Editing a minibinder against a bacterial WYL domain

An aromatic phenylalanine, flanked in sequence by an aspartate and another phenylalanine, marks the site on this WYL domain-containing protein from Bacillales. The binder is a helical protein of 93 residues. All structures and outcomes here are computed, with each design judged by its modelled interface rather than by experiment.

Target sequence: MTAKSVKVEKIVLLFSKSELGKLYDFFTDDEISVLEDGSLKVIFHYDSAKNILPFLLMFGRHIKILSPLWLKNEYQNEIKFICEC

Starting binder: SNAEYRRRIGAYLERYKRLYRIAKEYEASGKATKADYEELLGEIERLYADVEALLRQYEREGGTSARINALFEFIKVRIPVLYARVDEAREAA

This is the structural model for those sequences.
């Protein structure tokens, strides 16, 4: 494992407030912000060479991808495909 | 059993969160030495090796749960990012 081989991308997620307990299973305090309406903003970084989509799909309708735009589009397309099946 | 794998992955996620918190504390204090960071990097490497070993065991046993594979992918994605962050901090210390 070397630092030079990791391409880091910043992901911004928005979760329904009902997901708070689950979020602490996966994210640390400083990655989670509670917004005024009770929704949960998560900012984290990941190795962009890896596919994060299967993890995100576990949250279904309770998650929105705010950025990056390409990931938001991928998630929306996958959810639409699942709904049509 | 899938329940046992979920429990073991959960324990590794707790280990990941502890190492992440230590890294944040080092950054906040500004007093961590290169040796402190090198020790933390070793801990992160051991975690990654343990996760890889568990995944290989899951695959050898014919594991196919999409949920369990997604959990392995999540933790495997996070660990190298933490390693890179800590390694950068070590070089700056």

The binder's first helix runs along target residues Tyr24 to Glu31, its second reaches the target's Met1, and its third crosses Phe26, Phe27 and the stretch from Phe44 to Met58. Each candidate is made from the current lead, initially the starting binder, and compared with it.

The first candidate changes tyrosine 20 to glutamate. This first-helix tyrosine rests on the target's Thr28, Asp30 and Glu31 and hydrogen bonds to Asp30. The result is a large predicted loss, with no reliable placement of the binder. Glutamate probably suffers both from lacking the ring and from bringing negative charge to an acidic patch.

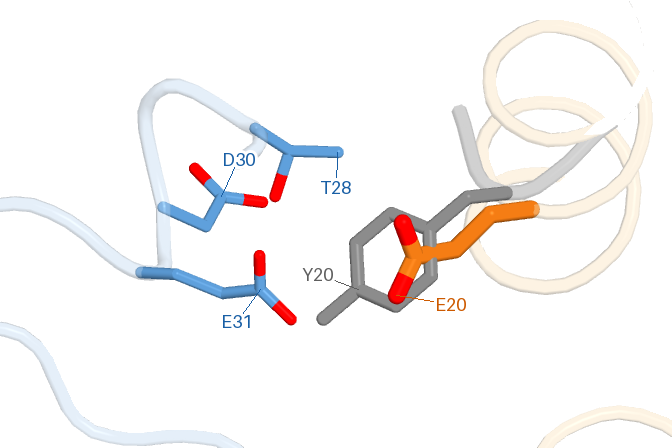
Tyrosine 20 to glutamate beside target Thr28, Asp30 and Glu31, with the old side chain gray, the new one orange and target residues blue. These views use one predicted model apiece and draw its polar contacts as dashes; the text follows the consensus of the predictions, so the two can differ.

In the third helix, the next edit is glutamate 73 to aspartate, at a residue that only grazes the target's Lys50 and Asn51. It is predicted to be harmless but no improvement. Asp73 brushes target Asn51 and Pro54, so one marginal acid seems as good as another.

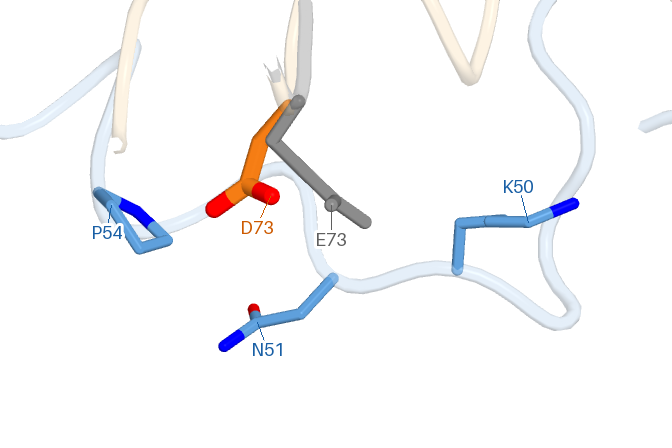
Glutamate 73 to aspartate, with target Lys50, Asn51 and Pro54.

Tyrosine 83 to glutamine replaces a third-helix ring lying against the target's Met1. The predicted effect is neutral. Glutamine keeps that contact, which suggests that it does not require an aromatic side chain.

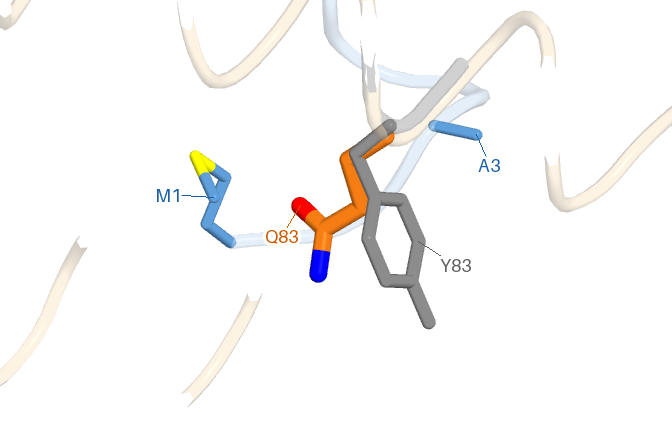
Tyrosine 83 to glutamine near target Met1 and Ala3.

One candidate pairs glutamate 45 to phenylalanine with phenylalanine 74 to tryptophan. Glu45, in the second helix, skims the target's Met1, while Phe74, in the third, nestles against target Phe26, Phe27 and Phe55. The pair is inferior by the score, and its binding arrangement is uncertain. Tryptophan may be too large for the aromatic cluster, but either edit could be responsible.

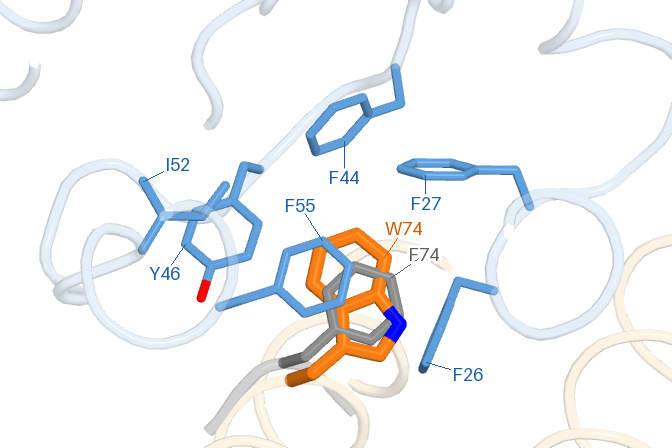
Phenylalanine 74 to tryptophan among target Phe26, Phe27, Phe44, Tyr46, Ile52 and Phe55.

Glutamate 73 to phenylalanine revisits the acid at the fringe of target Lys50 and Asn51. This is expected to reduce affinity. The ring packs against target Lys50, Asn51, Ile52 and Phe55, but the binder's Ala70 loses target Pro54. The added bulk may disturb the seating of the helix, so more contact need not mean a better fit.

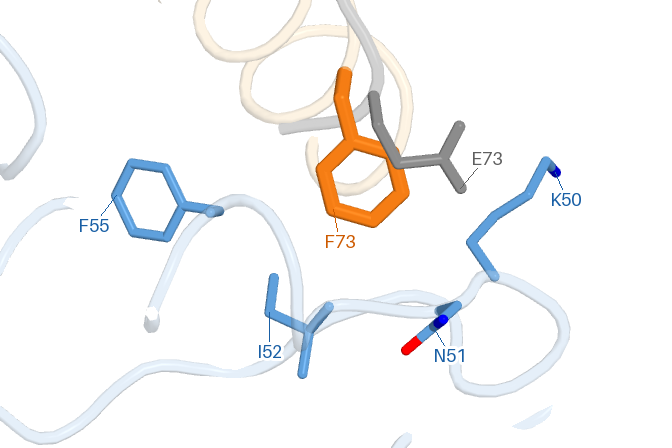
Glutamate 73 to phenylalanine, with target Lys50, Asn51, Ile52 and Phe55.

Tyrosine 20 to serine comes with isoleucine 44 to lysine. The tyrosine covers target Thr28, Asp30 and Glu31, and the second-helix isoleucine hardly reaches target Met1. Together they are predicted to be very harmful, and the model cannot settle on a complex. The edits are not separated, though both candidates lacking Tyr20 point toward a need for its ring.

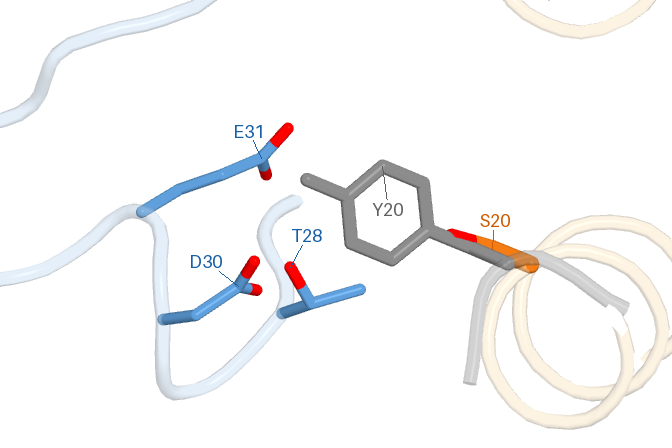
Tyrosine 20 to serine beside target Thr28, Asp30 and Glu31.

Another candidate combines arginine 78 to proline with alanine 84 to serine, both in the third helix. Arg78 forms a salt bridge with the target's Glu31 and leans on its Phe44, while Ala84 touches target Ala3. The predicted effect is strongly negative, with no dependable docking. Proline removes the charge and tends to break helices, making it the likelier cause, although serine may contribute.

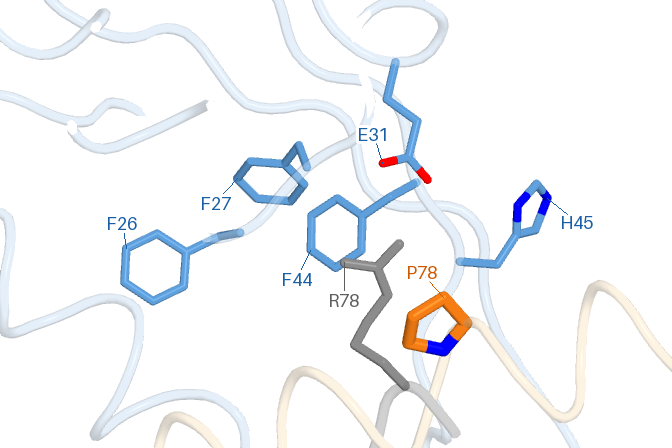
Arginine 78 to proline, with target Phe26, Phe27, Glu31, Phe44 and His45.

Glutamate 45 to lysine is tried alongside arginine 67 to methionine. Glu45 has only a glancing contact with target Met1, and the third-helix Arg67 lies on target Met58. The outcome is a predicted gain, and this candidate becomes the current lead. Lys45 packs on Met1, Met67 only brushes Met58, and the binder's Arg6 gains a salt bridge to target Asp25. Lysine's longer hydrocarbon stem may suit methionine, or removing a charge beside Met58 may help; the credit cannot be divided.

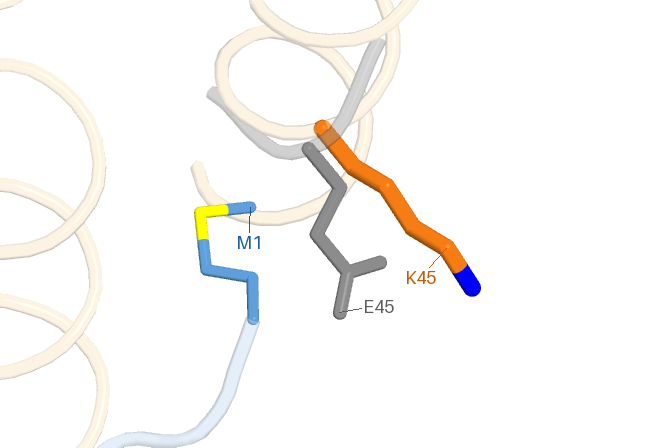
Glutamate 45 to lysine next to target Met1.

Arginine 78 to histidine is tested alone. In the current lead, the arginine pairs with target Glu31, hydrogen bonds to the Phe26 backbone and rests on Phe44 and Tyr46. A large predicted loss follows, leaving the binder's position unresolved. Shorter and mostly uncharged, histidine probably cannot both span the aromatic surface and pair with the acid, which proline cannot do either.

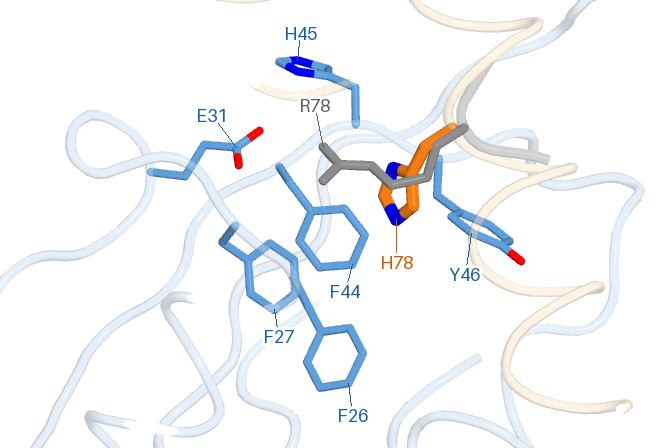
Arginine 78 to histidine, laid onto the earlier design's pose, with target Phe26, Phe27, Glu31, Phe44, His45 and Tyr46.

Leucine 13 to phenylalanine alters a first-helix residue that packs against the target's Phe26. It is far superior by the score and is carried forward in the current lead. Phe13 keeps the same partner, while the binder's Leu71 gains target Phe55 and its Phe74 trades target Phe26 for Phe44. A broad ring likely covers Phe26 better than leucine does and lets neighboring side chains resettle.

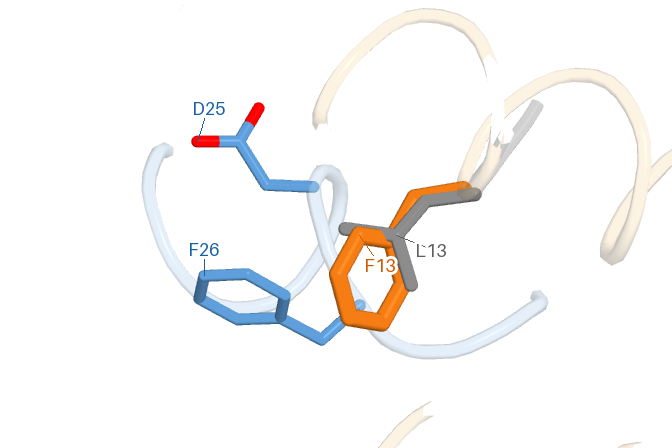
Leucine 13 to phenylalanine beside target Asp25 and Phe26.

One turn along, the edit is lysine 17 to asparagine. The lysine hydrogen bonds to the backbone of target Tyr24 and lies across Phe27 and Thr28. The change is expected to reduce affinity sharply. Asn17 retains only Thr28, and the binder's Phe74 loses target Phe44 and Ile52. Asparagine appears too short to reach the backbone.

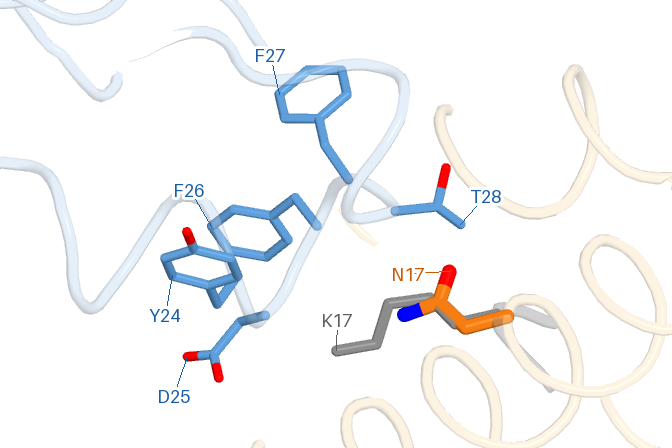
Lysine 17 to asparagine along target Tyr24, Asp25, Phe26, Phe27 and Thr28.

Isoleucine 79 to phenylalanine changes a third-helix residue that touches target Met1 in the current lead. The predicted effect is strongly negative. Phe79 finds no lasting partner, the binder's Lys45 also loses Met1, and its Arg78 loses target Tyr46. The ring may not fit the space where isoleucine helps cradle the target's first residue.

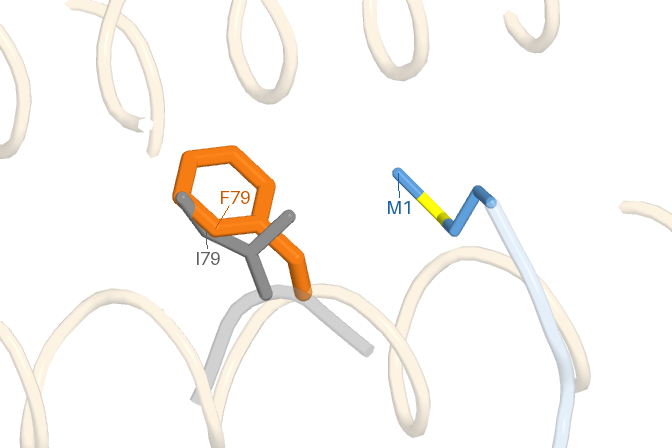
Isoleucine 79 to phenylalanine near target Met1.

Lysine 45 to arginine is combined with glutamate 73 to aspartate. Lys45 sits against target Met1, and Glu73 lightly touches target Tyr46, Lys50 and Asn51. This gives a predicted loss. Arg45 keeps Met1, Asp73 has no persistent contact, and the binder's Arg78 leaves target Tyr46. Aspartate was tolerated earlier, which casts suspicion on arginine, but that was in a different background.

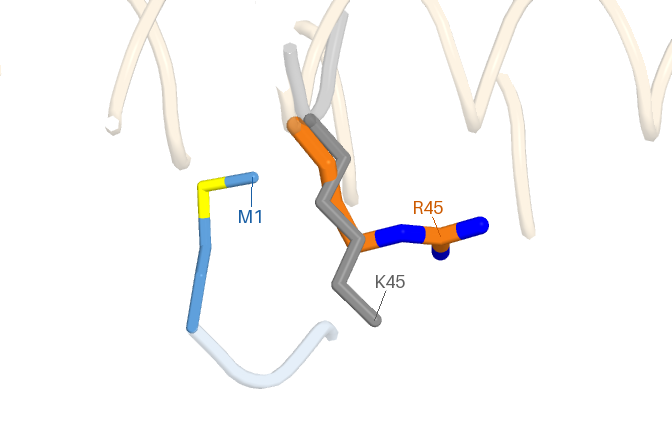
Lysine 45 to arginine next to target Met1.

Phenylalanine 13 to tyrosine adds a hydroxyl to the ring lying on target Phe26. The score is essentially unchanged, so the current lead keeps phenylalanine. Tyr13 also packs on Phe26, consistent with the ring being what matters.

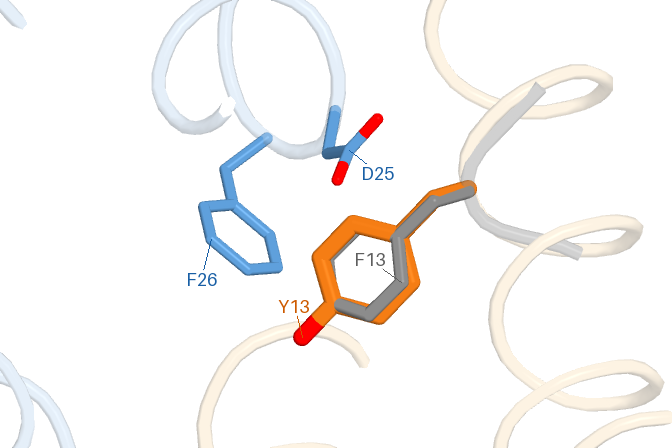
Phenylalanine 13 to tyrosine beside target Asp25 and Phe26.

The next candidate joins lysine 17 to arginine with phenylalanine 74 to tyrosine. Lys17 holds the target's Tyr24 backbone and touches Phe27 and Thr28, while Phe74 contacts target Phe27, Phe44, Tyr46, Ile52 and Phe55. No real change in affinity is expected, and neither edit is kept. Arg17 preserves the backbone bond and adds a salt bridge to target Asp29. Tyr74 hydrogen bonds to the target's Phe26 backbone and packs on Phe26, Tyr46 and Phe55. The new polar contacts may simply offset the lost packing.

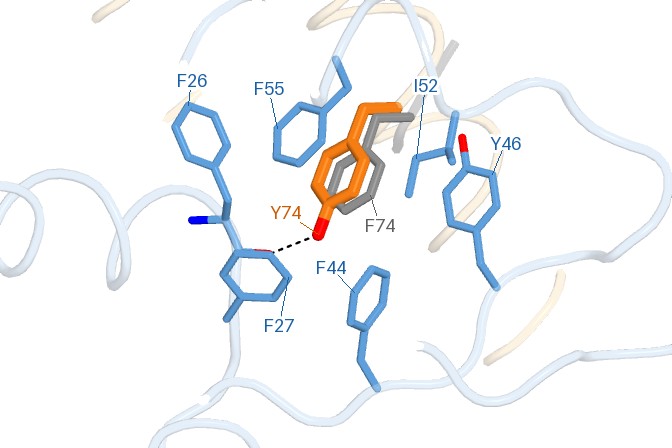
Phenylalanine 74 to tyrosine among target Phe26, Phe27, Phe44, Tyr46, Ile52 and Phe55.

Valine 77 to glutamate edits a third-helix residue tucked against target Tyr46, Asp47 and Lys50. It is predicted to be harmful. Glu77 still touches Tyr46 and Lys50 but brings its charge near Asp47 without forming a salt bridge to Lys50, so uncompensated repulsion is a plausible cause.

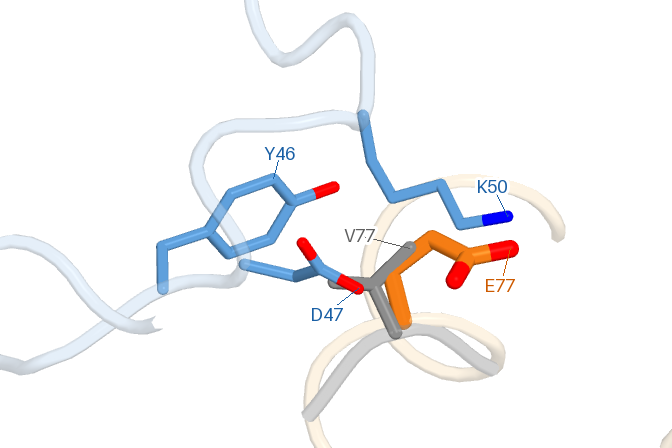
Valine 77 to glutamate, with target Tyr46, Asp47 and Lys50.

Proline 80 to glutamate falls one turn further on, where the proline contacts target Met1 and Thr2. The edit is expected to enhance affinity and joins the current lead. Glu80 keeps Met1 and also approaches target Asp47, but it forms a salt bridge with Lys50. The binder's Val81 gains target His45 and Tyr46 while losing Val8. The ion pair probably outweighs the repulsion, and removing proline may also favor a regular helix.

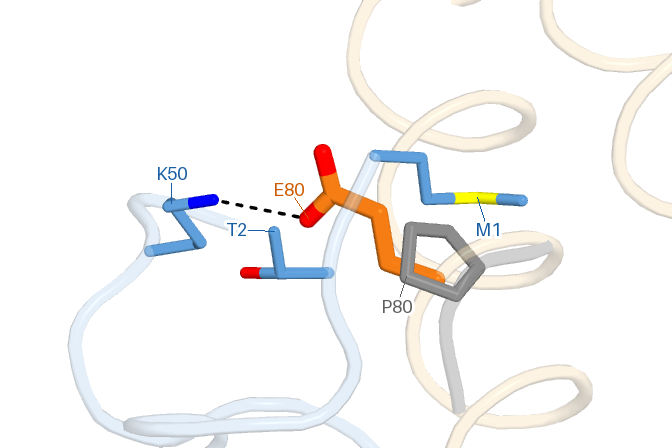
Proline 80 to glutamate, with target Met1, Thr2 and Lys50.

Arginine 85 to histidine changes a third-helix residue that just reaches target His45. The predicted effect is negligible, and the arginine stays. His85 makes no stable contact, and the binder's Lys24 loses its salt bridge to target Asp30, a distant shift with no evident explanation.

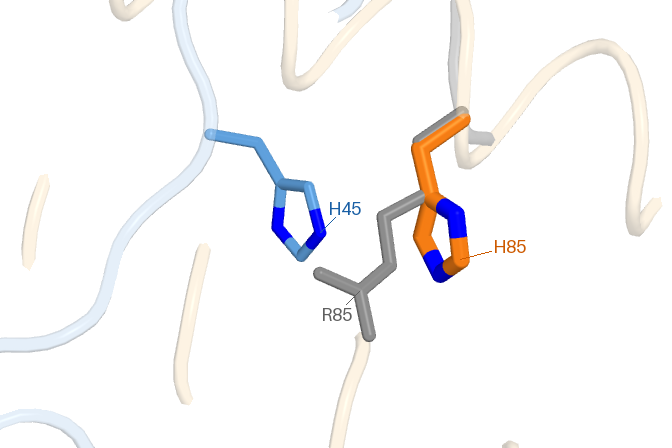
Arginine 85 to histidine near target His45.

The best design overall carries leucine 13 to phenylalanine, glutamate 45 to lysine, arginine 67 to methionine and proline 80 to glutamate. It is far superior to the starting binder by the score, and its interface is predicted with confidence.

Final binder: SNAEYRRRIGAYFERYKRLYRIAKEYEASGKATKADYEELLGEIKRLYADVEALLRQYEREGGTSAMINALFEFIKVRIEVLYARVDEAREAA

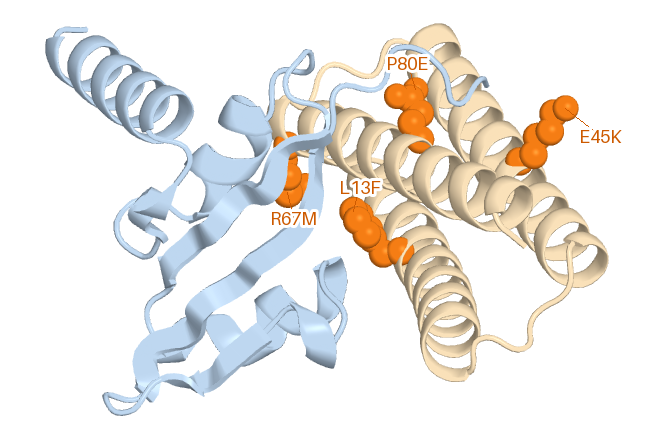
The final complex, with the target pale blue, the binder pale orange and side chains that differ from the start as orange spheres.

The predictions favor a binder that covers the target's aromatic surface and complements the charges around it. Target Phe26 is best met by phenylalanine or tyrosine at binder position 13, with Leu71 and Phe74 continuing the cover toward target Phe55. The stretch from target Tyr24 to Glu31 favors a long basic side chain at position 17, tyrosine at 20 and arginine at 78. Near target Met1, the preferred residues are isoleucine at 79, glutamate at 80, where it can reach target Lys50, and lysine at 45, supported only together with methionine at 67. Positions 83 and 85 look tolerant.

The models argue against shortening positions 17 or 78, placing phenylalanine at 73 or 79, and introducing glutamate at 20 or 77, where it lands beside the target's own acids.